# Mutating a minibinder against an XkdN-like protein

Our starting design was a 79-residue helical minibinder, set against a loop and the neighbouring helices of its target, an XkdN-like protein from Bacillota.

The target sequence: MVNKENTNVTGLESSTNFEQDEKSLVKALLEAADYKTGNEDSIKKIFVKKQSGETLFSFRIRGLSQSEIQAAAKKATKQIPNPAGPKYPKISGERSTTEYHNNLIYTATVDEDKQRIWGNNDIKQKFNIFDEADCVDILINAGTKSKIVEEVLKLSGFDGEDVVDEEDYIKN

The starting binder: MSLHSKLGKAIYKLIKEGKEEVTLEDAKNAFREAGIEFDEEELREQFEKALDNVYEFMKDGDPKGRLLYYLYKRNKEQQ

Backbone model:
Amino acid sequence: MVNKENTNVTGLESSTNFEQDEKSLVKALLEAADYKTGNEDSIKKIFVKKQSGETLFSFRIRGLSQSEIQAAAKKATKQIPNPAGPKYPKISGERSTTEYHNNLIYTATVDEDKQRIWGNNDIKQKFNIFDEADCVDILINAGTKSKIVEEVLKLSGFDGEDVVDEEDYIKN
Amino acid sequence: MSLHSKLGKAIYKLIKEGKEEVTLEDAKNAFREAGIEFDEEELREQFEKALDNVYEFMKDGDPKGRLLYYLYKRNKEQQ
């Protein structure tokens, strides 16, 4: 490409190929950065349904950064005294699965839908809600919450599809 | 339930019971009476935000709650 004008190339091909290889790497690294950013901004619509299949409501989720996932986990985990004694740093206690799932779904919900659903004033007044993540627990049963968390983590890059081994492809 | 959510519920209950000014000590005593373990520095750090949040919640509820919100905000601005 860069070498199309270089019809008399013999010794210079190494230098030209080296520079082209570096430019190709930089382009690939920039594309990887753009792809990662787009993945974190990916939007998916979730439908909460009755057993009959009728939709009760829907909302949109996005992928989370690693720091957002860690914050959701930390908020659901309390610190406890070190069993080795008070001289040692506190350790993490049991993480509440319920709070962790609520925090993940709440954080992943796009801001407009957070306000419309988790921040709905009629719901907050009816159930005396002072933390909007608690609305997630009120409005969605545990099994459905677990499925939504799987989708949140998938949008966040935890499904493994971004790393593909060619040997795993079917040839049929 | 988060500390912030537990604190909001305790403050709201005290206001509904007729407490005109809920203090940090009132919130601590409510936690102790309910058997809720808490870190005093963390509760101190969150108390003012939780109190504001409860009055914001009451503003959006009913006319009495809205009146209590405006009195709270007015008193806070005069300090």
């Amino acid at each position: 490409m860069v070498n199309k004008e270089n019809t008399n190339v013999t010794g210079l091909e190494s230098s030209t190929n080296f520079e082209q290889d570096e430019k190709s790497l930089v382009k690939a690294l920039l594309e990887a950065a753009d792809y990662k950013t787009g993945n974190e901004d990916s939007i998916k619509k979730i439908f909460v349904k009755k057993q009959s299949g009728e939709t009760l409501f829907s909302f949109r989720i996005r992928g989370l950064s690693q720091s957002e996932i860690q914050a959701a986990a930390k908020k659901a985990t309390k610190q406890i005294p070190n069993p080795a004694g008070p001289k040692y740093p506190k350790i993490s206690g049991e993480r509440s699965t319920t709070e962790y799932h609520n925090n993940l779904i709440y954080t992943a919900t796009v801001d407009e839908d957070k306000q419309r659903i988790w921040g709905n004033n009629d719901i907050k007044q009816k159930f005396n809600i002072f933390d909007e993540a608690d609305c997630v627990d009120i409005l969605i049963n545990a099994g459905t919450k677990s499925k939504i968390v799987e989708e949140v983590l998938k949008l966040s890059g935890f499904d493994g599809e971004d790393v593909v081994d060619e040997e795993d492809y079917i040839k049929n | 339930m988060s500390l912030h959510s537990k604190l909001g519920k305790a403050i709201y209950k005290l206001i509904k019971e007729g407490k005109e000014e809920v203090t940090l000590e009132d919130a601590k005593n409510a936690f102790r009476e309910a058997g809720i373990e808490f870190d005093e520095e963390e509760l101190r750090e969150q108390f003012e935000k939780a109190l504001d949040n409860v009055y914001e919640f009451m503003k959006d509820g009913d006319p009495k709650g809205r009146l209590l919100y405006y009195l709270y905000k007015r008193n806070k601005e005069q300090q």

Picture two binder helices meeting around the target's Phe130. Lys9 and Tyr12 lay against it from helix 1, and Val54 and Phe57 from helix 3, while Asn53 hydrogen-bonded to its backbone. To one side, the binder's Met1, Ser2 and Ser5 bonded to the target's Glu99, Asp131 and Asp134, respectively. To the other, the backbone of binder Asp60 bonded to target Asn121.

All structures and effects here were computed, by comparing predicted interfaces, and none was measured. Each mutant was judged against the parent sequence, meaning the best design up to that point.

## F57Q

F57Q, in helix 3, was predicted to bind far worse. The binder's Phe57 had rested against the target's Gln125, Asn128 and Phe130, with its backbone bonded to Gln125. With glutamine, no reliable complex emerged. A flexible, polar amide probably could not replace the ring's broad surface.

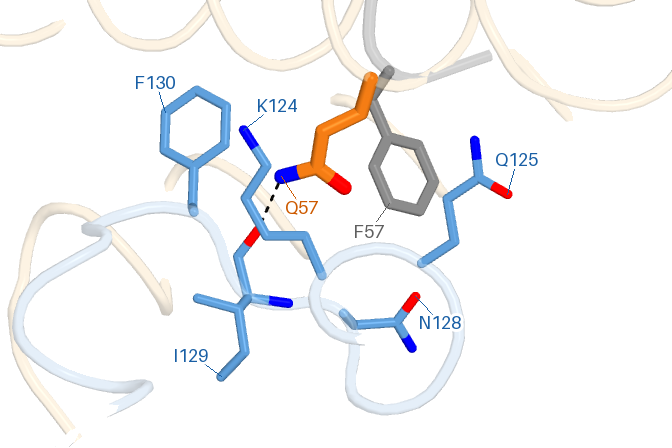
F57Q beside target Gln125, Asn128 and Phe130, with the old side chain gray, the new one orange and target residues blue. Only one of the repeated predictions is pictured each time, with dashes for its possible hydrogen bonds; a bond that most other predictions lack is treated as absent in the text.

## S2F/S5N/K9G/V54W

Predicted binding was much weaker with S2F/S5N/K9G/V54W. The N-terminal serines had bonded to target Asp131 and Asp134, Lys9 to the backbone of target Asn128, and Val54 had touched Phe130. The mutant's placement was uncertain, so lost hydrogen bonds and crowding by new rings both remained possible causes.

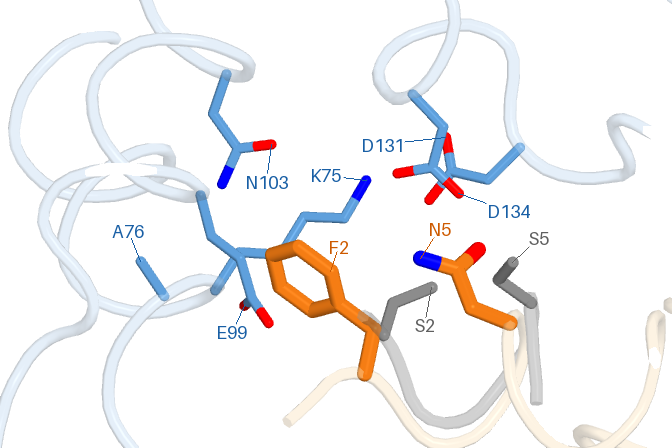
S2F and S5N laid onto the earlier pose, near target Glu99, Asp131 and Asp134.

## S5A/D60M

S5A/D60M was predicted to be severely damaging, and it found no dependable position. Alanine in helix 1 lacked the hydroxyl that had bonded to target Asp134. Methionine in helix 3 replaced the aspartate whose backbone met target Asn121. We cannot tell which mattered more.

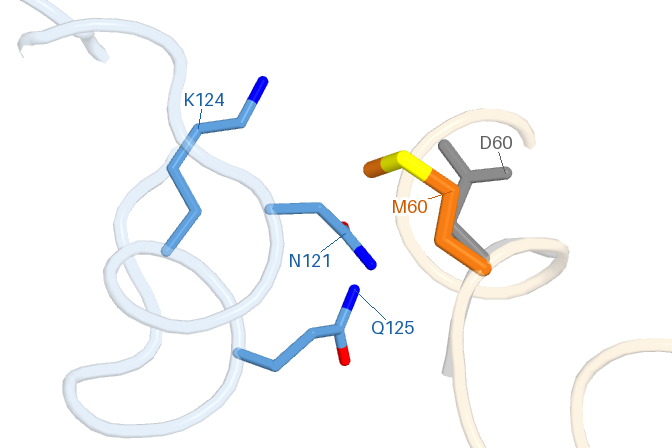
D60M overlaid on the earlier pose, with target Asn121, Lys124 and Gln125.

## S5N/K9N

With S5N/K9N, both in helix 1, the modelled interaction got far weaker and could not be placed reliably. Asparagine can donate hydrogen bonds, but it may have been too large for Ser5's place beside target Asp134, or too short to follow Lys9 past Phe130 to the Asn128 backbone.

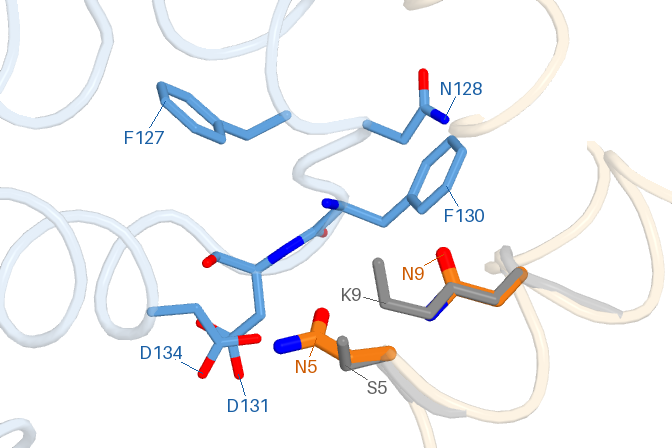
K9N and S5N on the earlier pose, near target Asn128, Phe130 and Asp134.

## E42D

E42D, in helix 3, was expected to reduce affinity. Glu42 had no lasting partner, and the shorter aspartate only grazed target Gln79. Further along, binder Asn53 lost its bond to the Phe130 backbone, which suggests an indirect effect. The starting design remained the parent sequence.

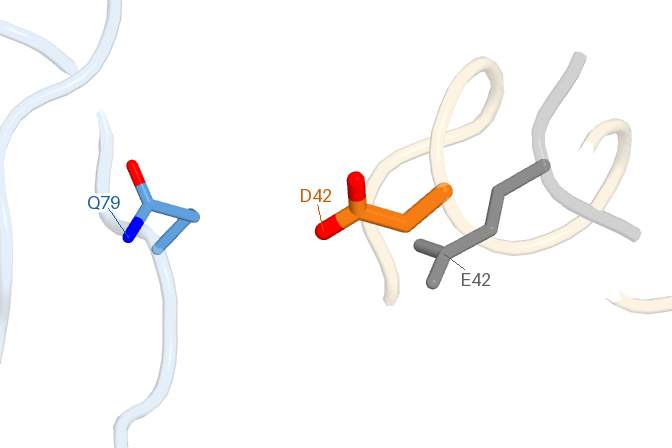
E42D with target Gln79.

## Y12F

Y12F, in helix 1, was predicted to bind better and became the parent sequence. Tyr12 had leaned on target Phe130, and phenylalanine kept that contact while also meeting Asn128. Notice that only a hydroxyl was removed. It had made no hydrogen bond to the target, and its loss may have let the ring settle closer.

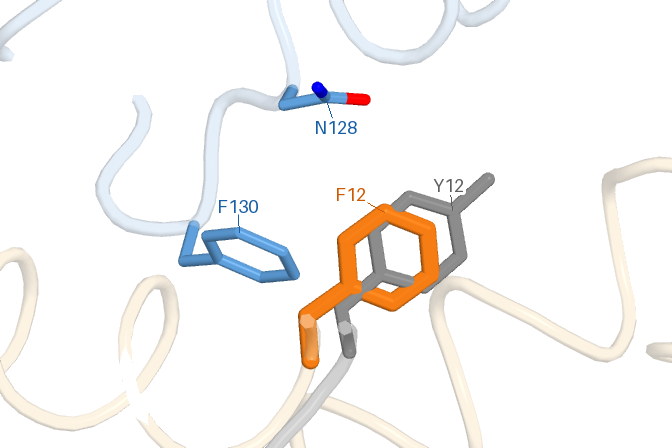
Y12F beside target Asn128 and Phe130.

## F57L

The modelled interaction got much weaker with F57L, and no trustworthy arrangement remained. Leucine kept this helix 3 position hydrophobic, yet fared badly, as glutamine had. Spanning target Gln125, Asn128 and Phe130 apparently took the size and flatness of a ring.

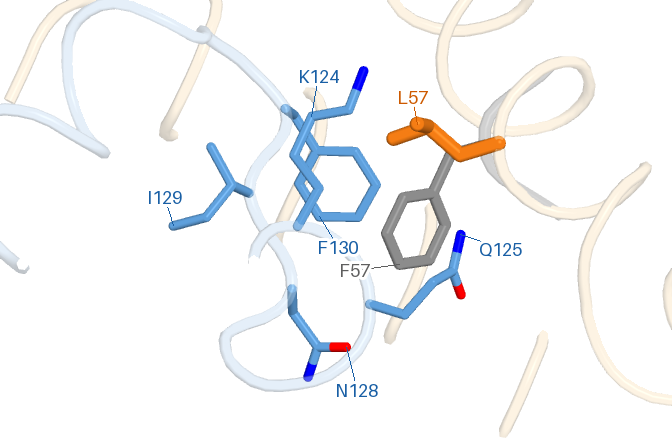
F57L superimposed on the earlier pose, among target Gln125, Asn128 and Phe130.

## K49D/D60N

K49D/D60N, both in helix 3, was predicted to be advantageous, and the pair was carried forward. Position 49 had no regular target contact before or after. Asn60 kept the backbone bond to target Asn121 while shedding a negative charge, and binder Phe12 lost touch with Asn128. These contacts did not explain the gain.

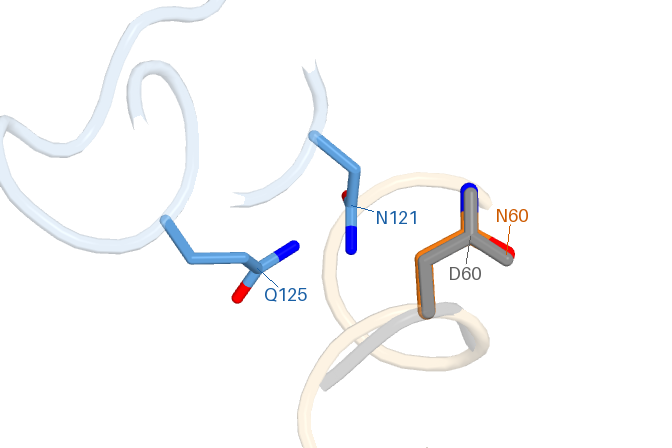
D60N near target Asn121 and Gln125.

## N75R

N75R, in helix 4, was predicted to be tolerated, with essentially no change. Neither asparagine nor arginine engaged the target, so the added charge presumably had little to act on. The parent sequence kept Asn75.

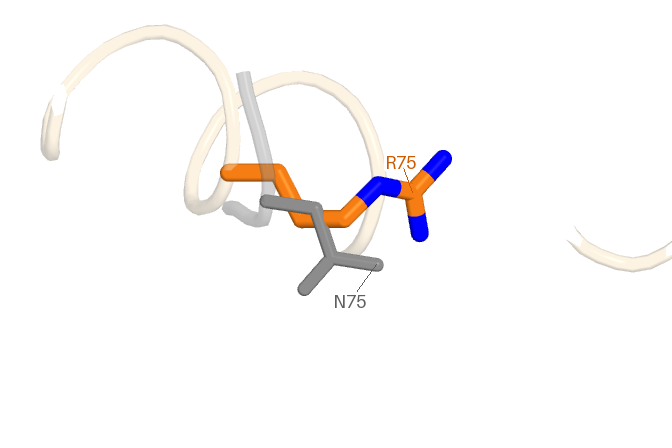
N75R, with no target residue close enough to be drawn.

## H4V/N53L/F57E/G61K

For H4V/N53L/F57E/G61K, predicted binding was far weaker, and the docking was unresolved. His4 in helix 1 and Gly61 in a loop had only brushed target Phe130 and Gln125. Leucine could not make Asn53's side-chain bond to the Phe130 backbone, and glutamate put a charge where Phe57's ring had been. Earlier mutants made losing that ring a plausible cause, though it was not isolated here.

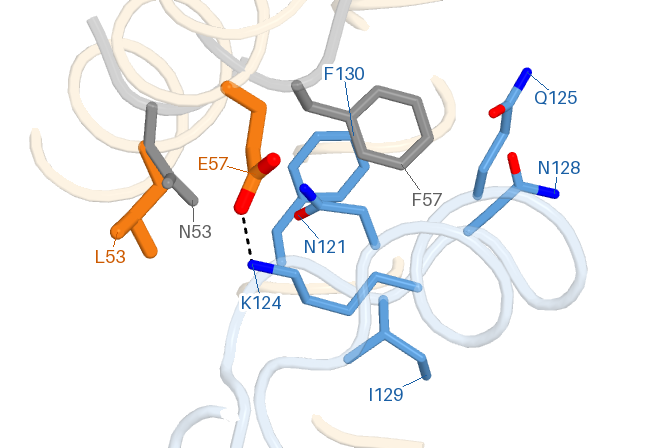
F57E and N53L near target Gln125, Asn128 and Phe130.

## F12I/D39Q

F12I/D39Q was expected to reduce affinity sharply, and it yielded no credible complex. Branched isoleucine replaced the helix 1 ring lying against target Phe130. Glutamine neutralized Asp39, a loop residue that in the parent sequence formed a salt bridge with target Lys90. Either loss could have been responsible.

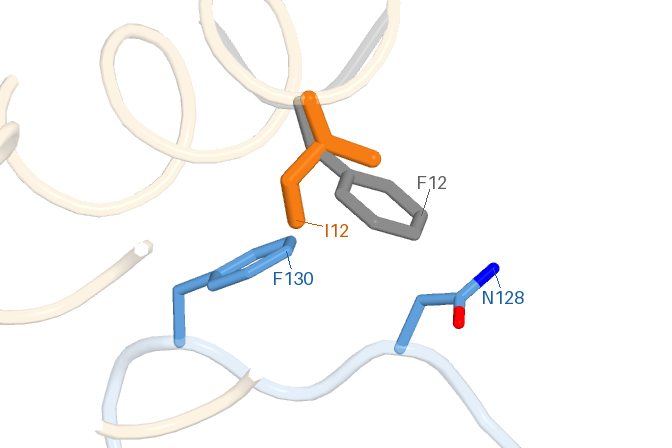
F12I laid onto the earlier pose, with target Asn128 and Phe130.

## S2R

S2R, in the N-terminal loop, was predicted to bind far worse. Serine had hydrogen-bonded to target Asp131. Arginine formed a salt bridge there, lay against Glu99 and bonded to it through its backbone, which all sounds attractive. But it also came close to target Lys75, and that repulsion, or its sheer bulk, may have outweighed the new contacts.

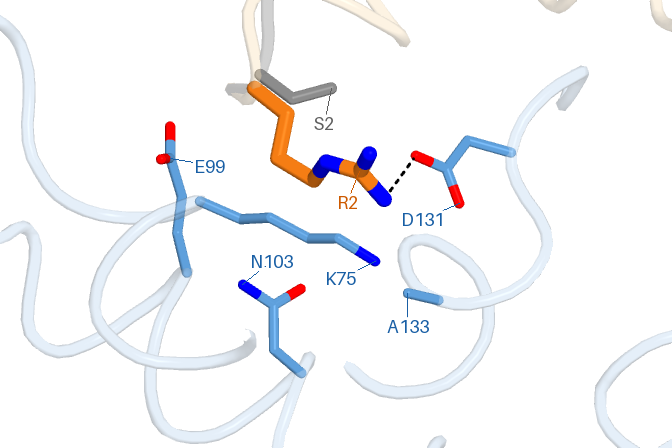
S2R among target Lys75, Glu99 and Asp131.

## F12Q/V54L/F57M/N60D

F12Q/V54L/F57M/N60D was predicted to be highly damaging, leaving the binder's position in doubt. Both binder rings beside target Phe130 gave way to flexible chains, neighbouring Val54 grew larger, and position 60, by target Asn121, reverted to aspartate. Disrupted packing around Phe130 was a likely explanation.

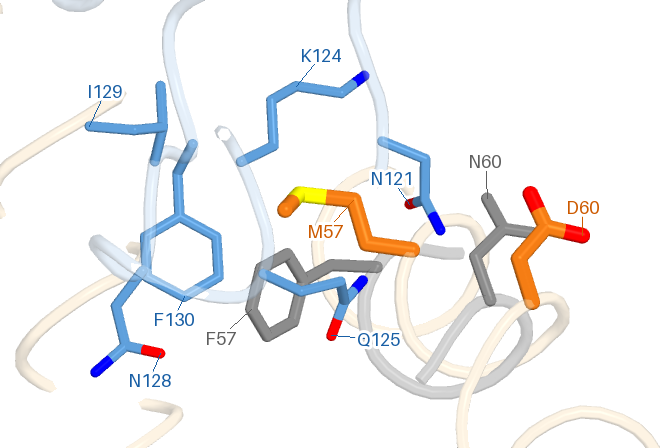
F57M and N60D on the earlier pose, near target Asn121, Gln125 and Phe130.

## K9R/E42D/N53S/K64E

The modelled interaction got stronger with K9R/E42D/N53S/K64E, which became the parent sequence. In helix 1, Arg9 kept lysine's contacts with the Asn128 backbone and Phe130, lay along Asn128, and also bonded to the backbone of target Phe127. Its guanidinium group, rich in hydrogen-bond donors, suited those carbonyls.

In helix 3, Ser53 nestled against Phe130, replacing asparagine's backbone-directed bond, and Asp42 again skimmed Gln79. Position 64, in helix 4, stayed out of contact. Binder Ser2 gained bonds to Asp134 and closer contact with Asp131, while Met1 let go of Glu99. No single mutation can take the credit, and E42D alone had been predicted to be damaging.

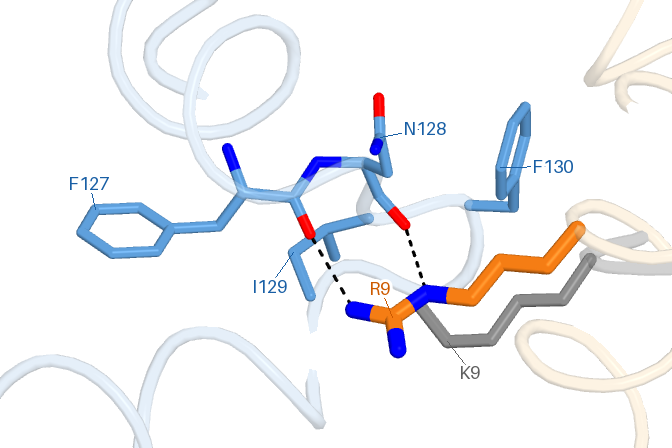
K9R beside target Phe127, Asn128 and Phe130.

## R9W/F57T

Predicted binding became much weaker with R9W/F57T, and no convincing placement was found. Rigid tryptophan replaced the arginine bonded to the target's Phe127 and Asn128 backbones, while small threonine replaced the ring spanning Gln125 to Phe130. If the new ring in helix 1 offered anything, it did not make up for the losses.

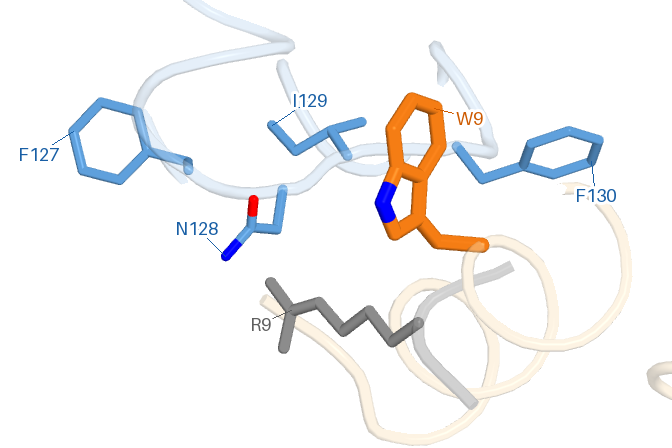
R9W near target Phe127, Asn128 and Phe130.

## D39L/N60Y

D39L/N60Y was predicted to bind far worse. Leu39 exchanged the salt bridge to target Lys90 for contact with Ile80 and Pro81. Tyr60 rested on target Asn121 without the former backbone bond, and binder Ser53 came away from Phe130. The added packing seemed a poor trade for those polar links.

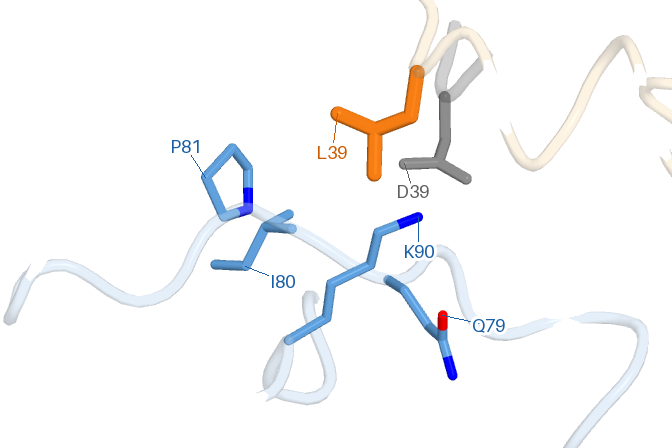
D39L with target Ile80, Pro81 and Lys90.

## S5L/R9E/S53G/F57L

With S5L/R9E/S53G/F57L, the modelled interaction got far weaker and lacked a settled geometry. In the parent sequence, Ser5 bonded to target Asp134 and the Phe130 and Asp131 backbones, which leucine's side chain could not do. Glutamate could not donate Arg9's bonds to backbone carbonyls. Glycine removed Ser53's side chain from beside Phe130, and F57L had already been predicted to be very damaging alone.

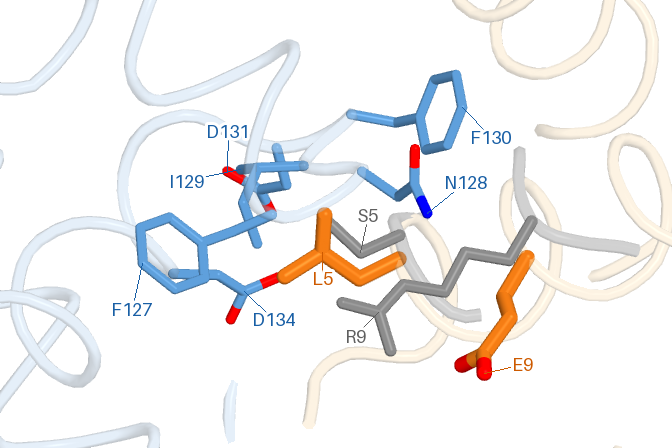
R9E and S5L overlaid on the earlier pose, near target Asn128, Phe130 and Asp134.

## S2G/R9Y/E37F/N60Q

S2G/R9Y/E37F/N60Q was expected to reduce affinity greatly. Interestingly, Tyr9 reproduced arginine's contacts, so the trouble may have lain elsewhere. Gly2 gave up target Asp131 and Asp134 for a backbone bond to Glu99, binder His4 left Phe130, and Ser5 lost its bonds to the target backbone. Gln60 touched Asn121 without the backbone bond, while Phe37, at a previously unengaged loop position, only brushed target Gln79, Ile80 and Pro81.

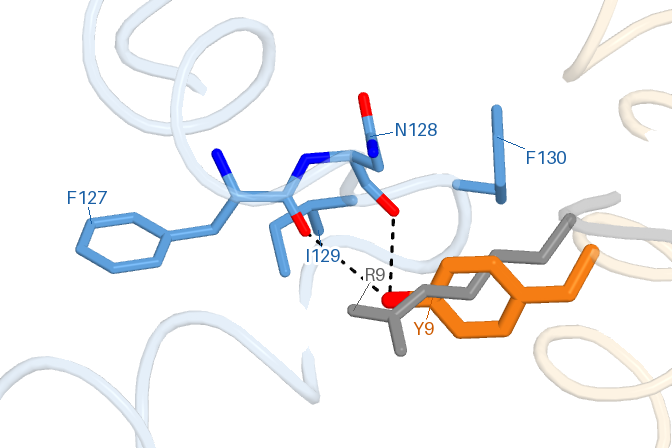
R9Y beside target Phe127, Asn128 and Phe130.

## The resulting design

The best design overall carried K9R/Y12F/E42D/K49D/N53S/D60N/K64E. It had a confidently modelled interface and was predicted to bind far better than the starting design.

Its sequence: MSLHSKLGRAIFKLIKEGKEEVTLEDAKNAFREAGIEFDEEDLREQFEDALDSVYEFMKNGDPEGRLLYYLYKRNKEQQ

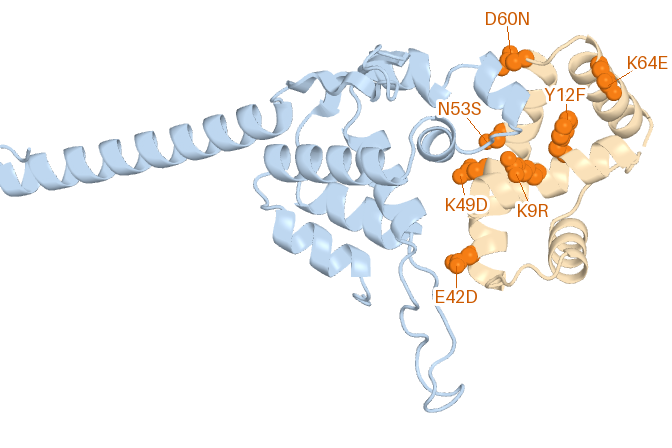
The whole final complex, with the target pale blue, the binder pale orange and side chains that differ from the start as orange spheres.

## What this target wants from a binder

Above all, the predictions favored enclosing target Phe130, with phenylalanines at binder positions 12 and 57 and smaller neighbours in His4, Ser53 and Val54. Single mutations gave the clearest evidence: phenylalanine was preferred to tyrosine at 12, and to both leucine and glutamine at 57.

Around that core, they favored hydrogen-bond donors: small serines at 2 and 5 for target Asp131 and Asp134, and a long side chain such as Arg9 for the Phe127 and Asn128 backbones. At the edges, the best design held target Lys90 with acidic Asp39, and Asn121 with the backbone of compact Asn60. Most of these preferences came from combined mutations and are less certain.

The predictions argued against giving up the ring at 57 and against a long positive side chain at 2, near target Lys75. More tentatively, they disfavored losing the ring at 12, the hydroxyl at 5 or the charge at 39, and enlarging position 60.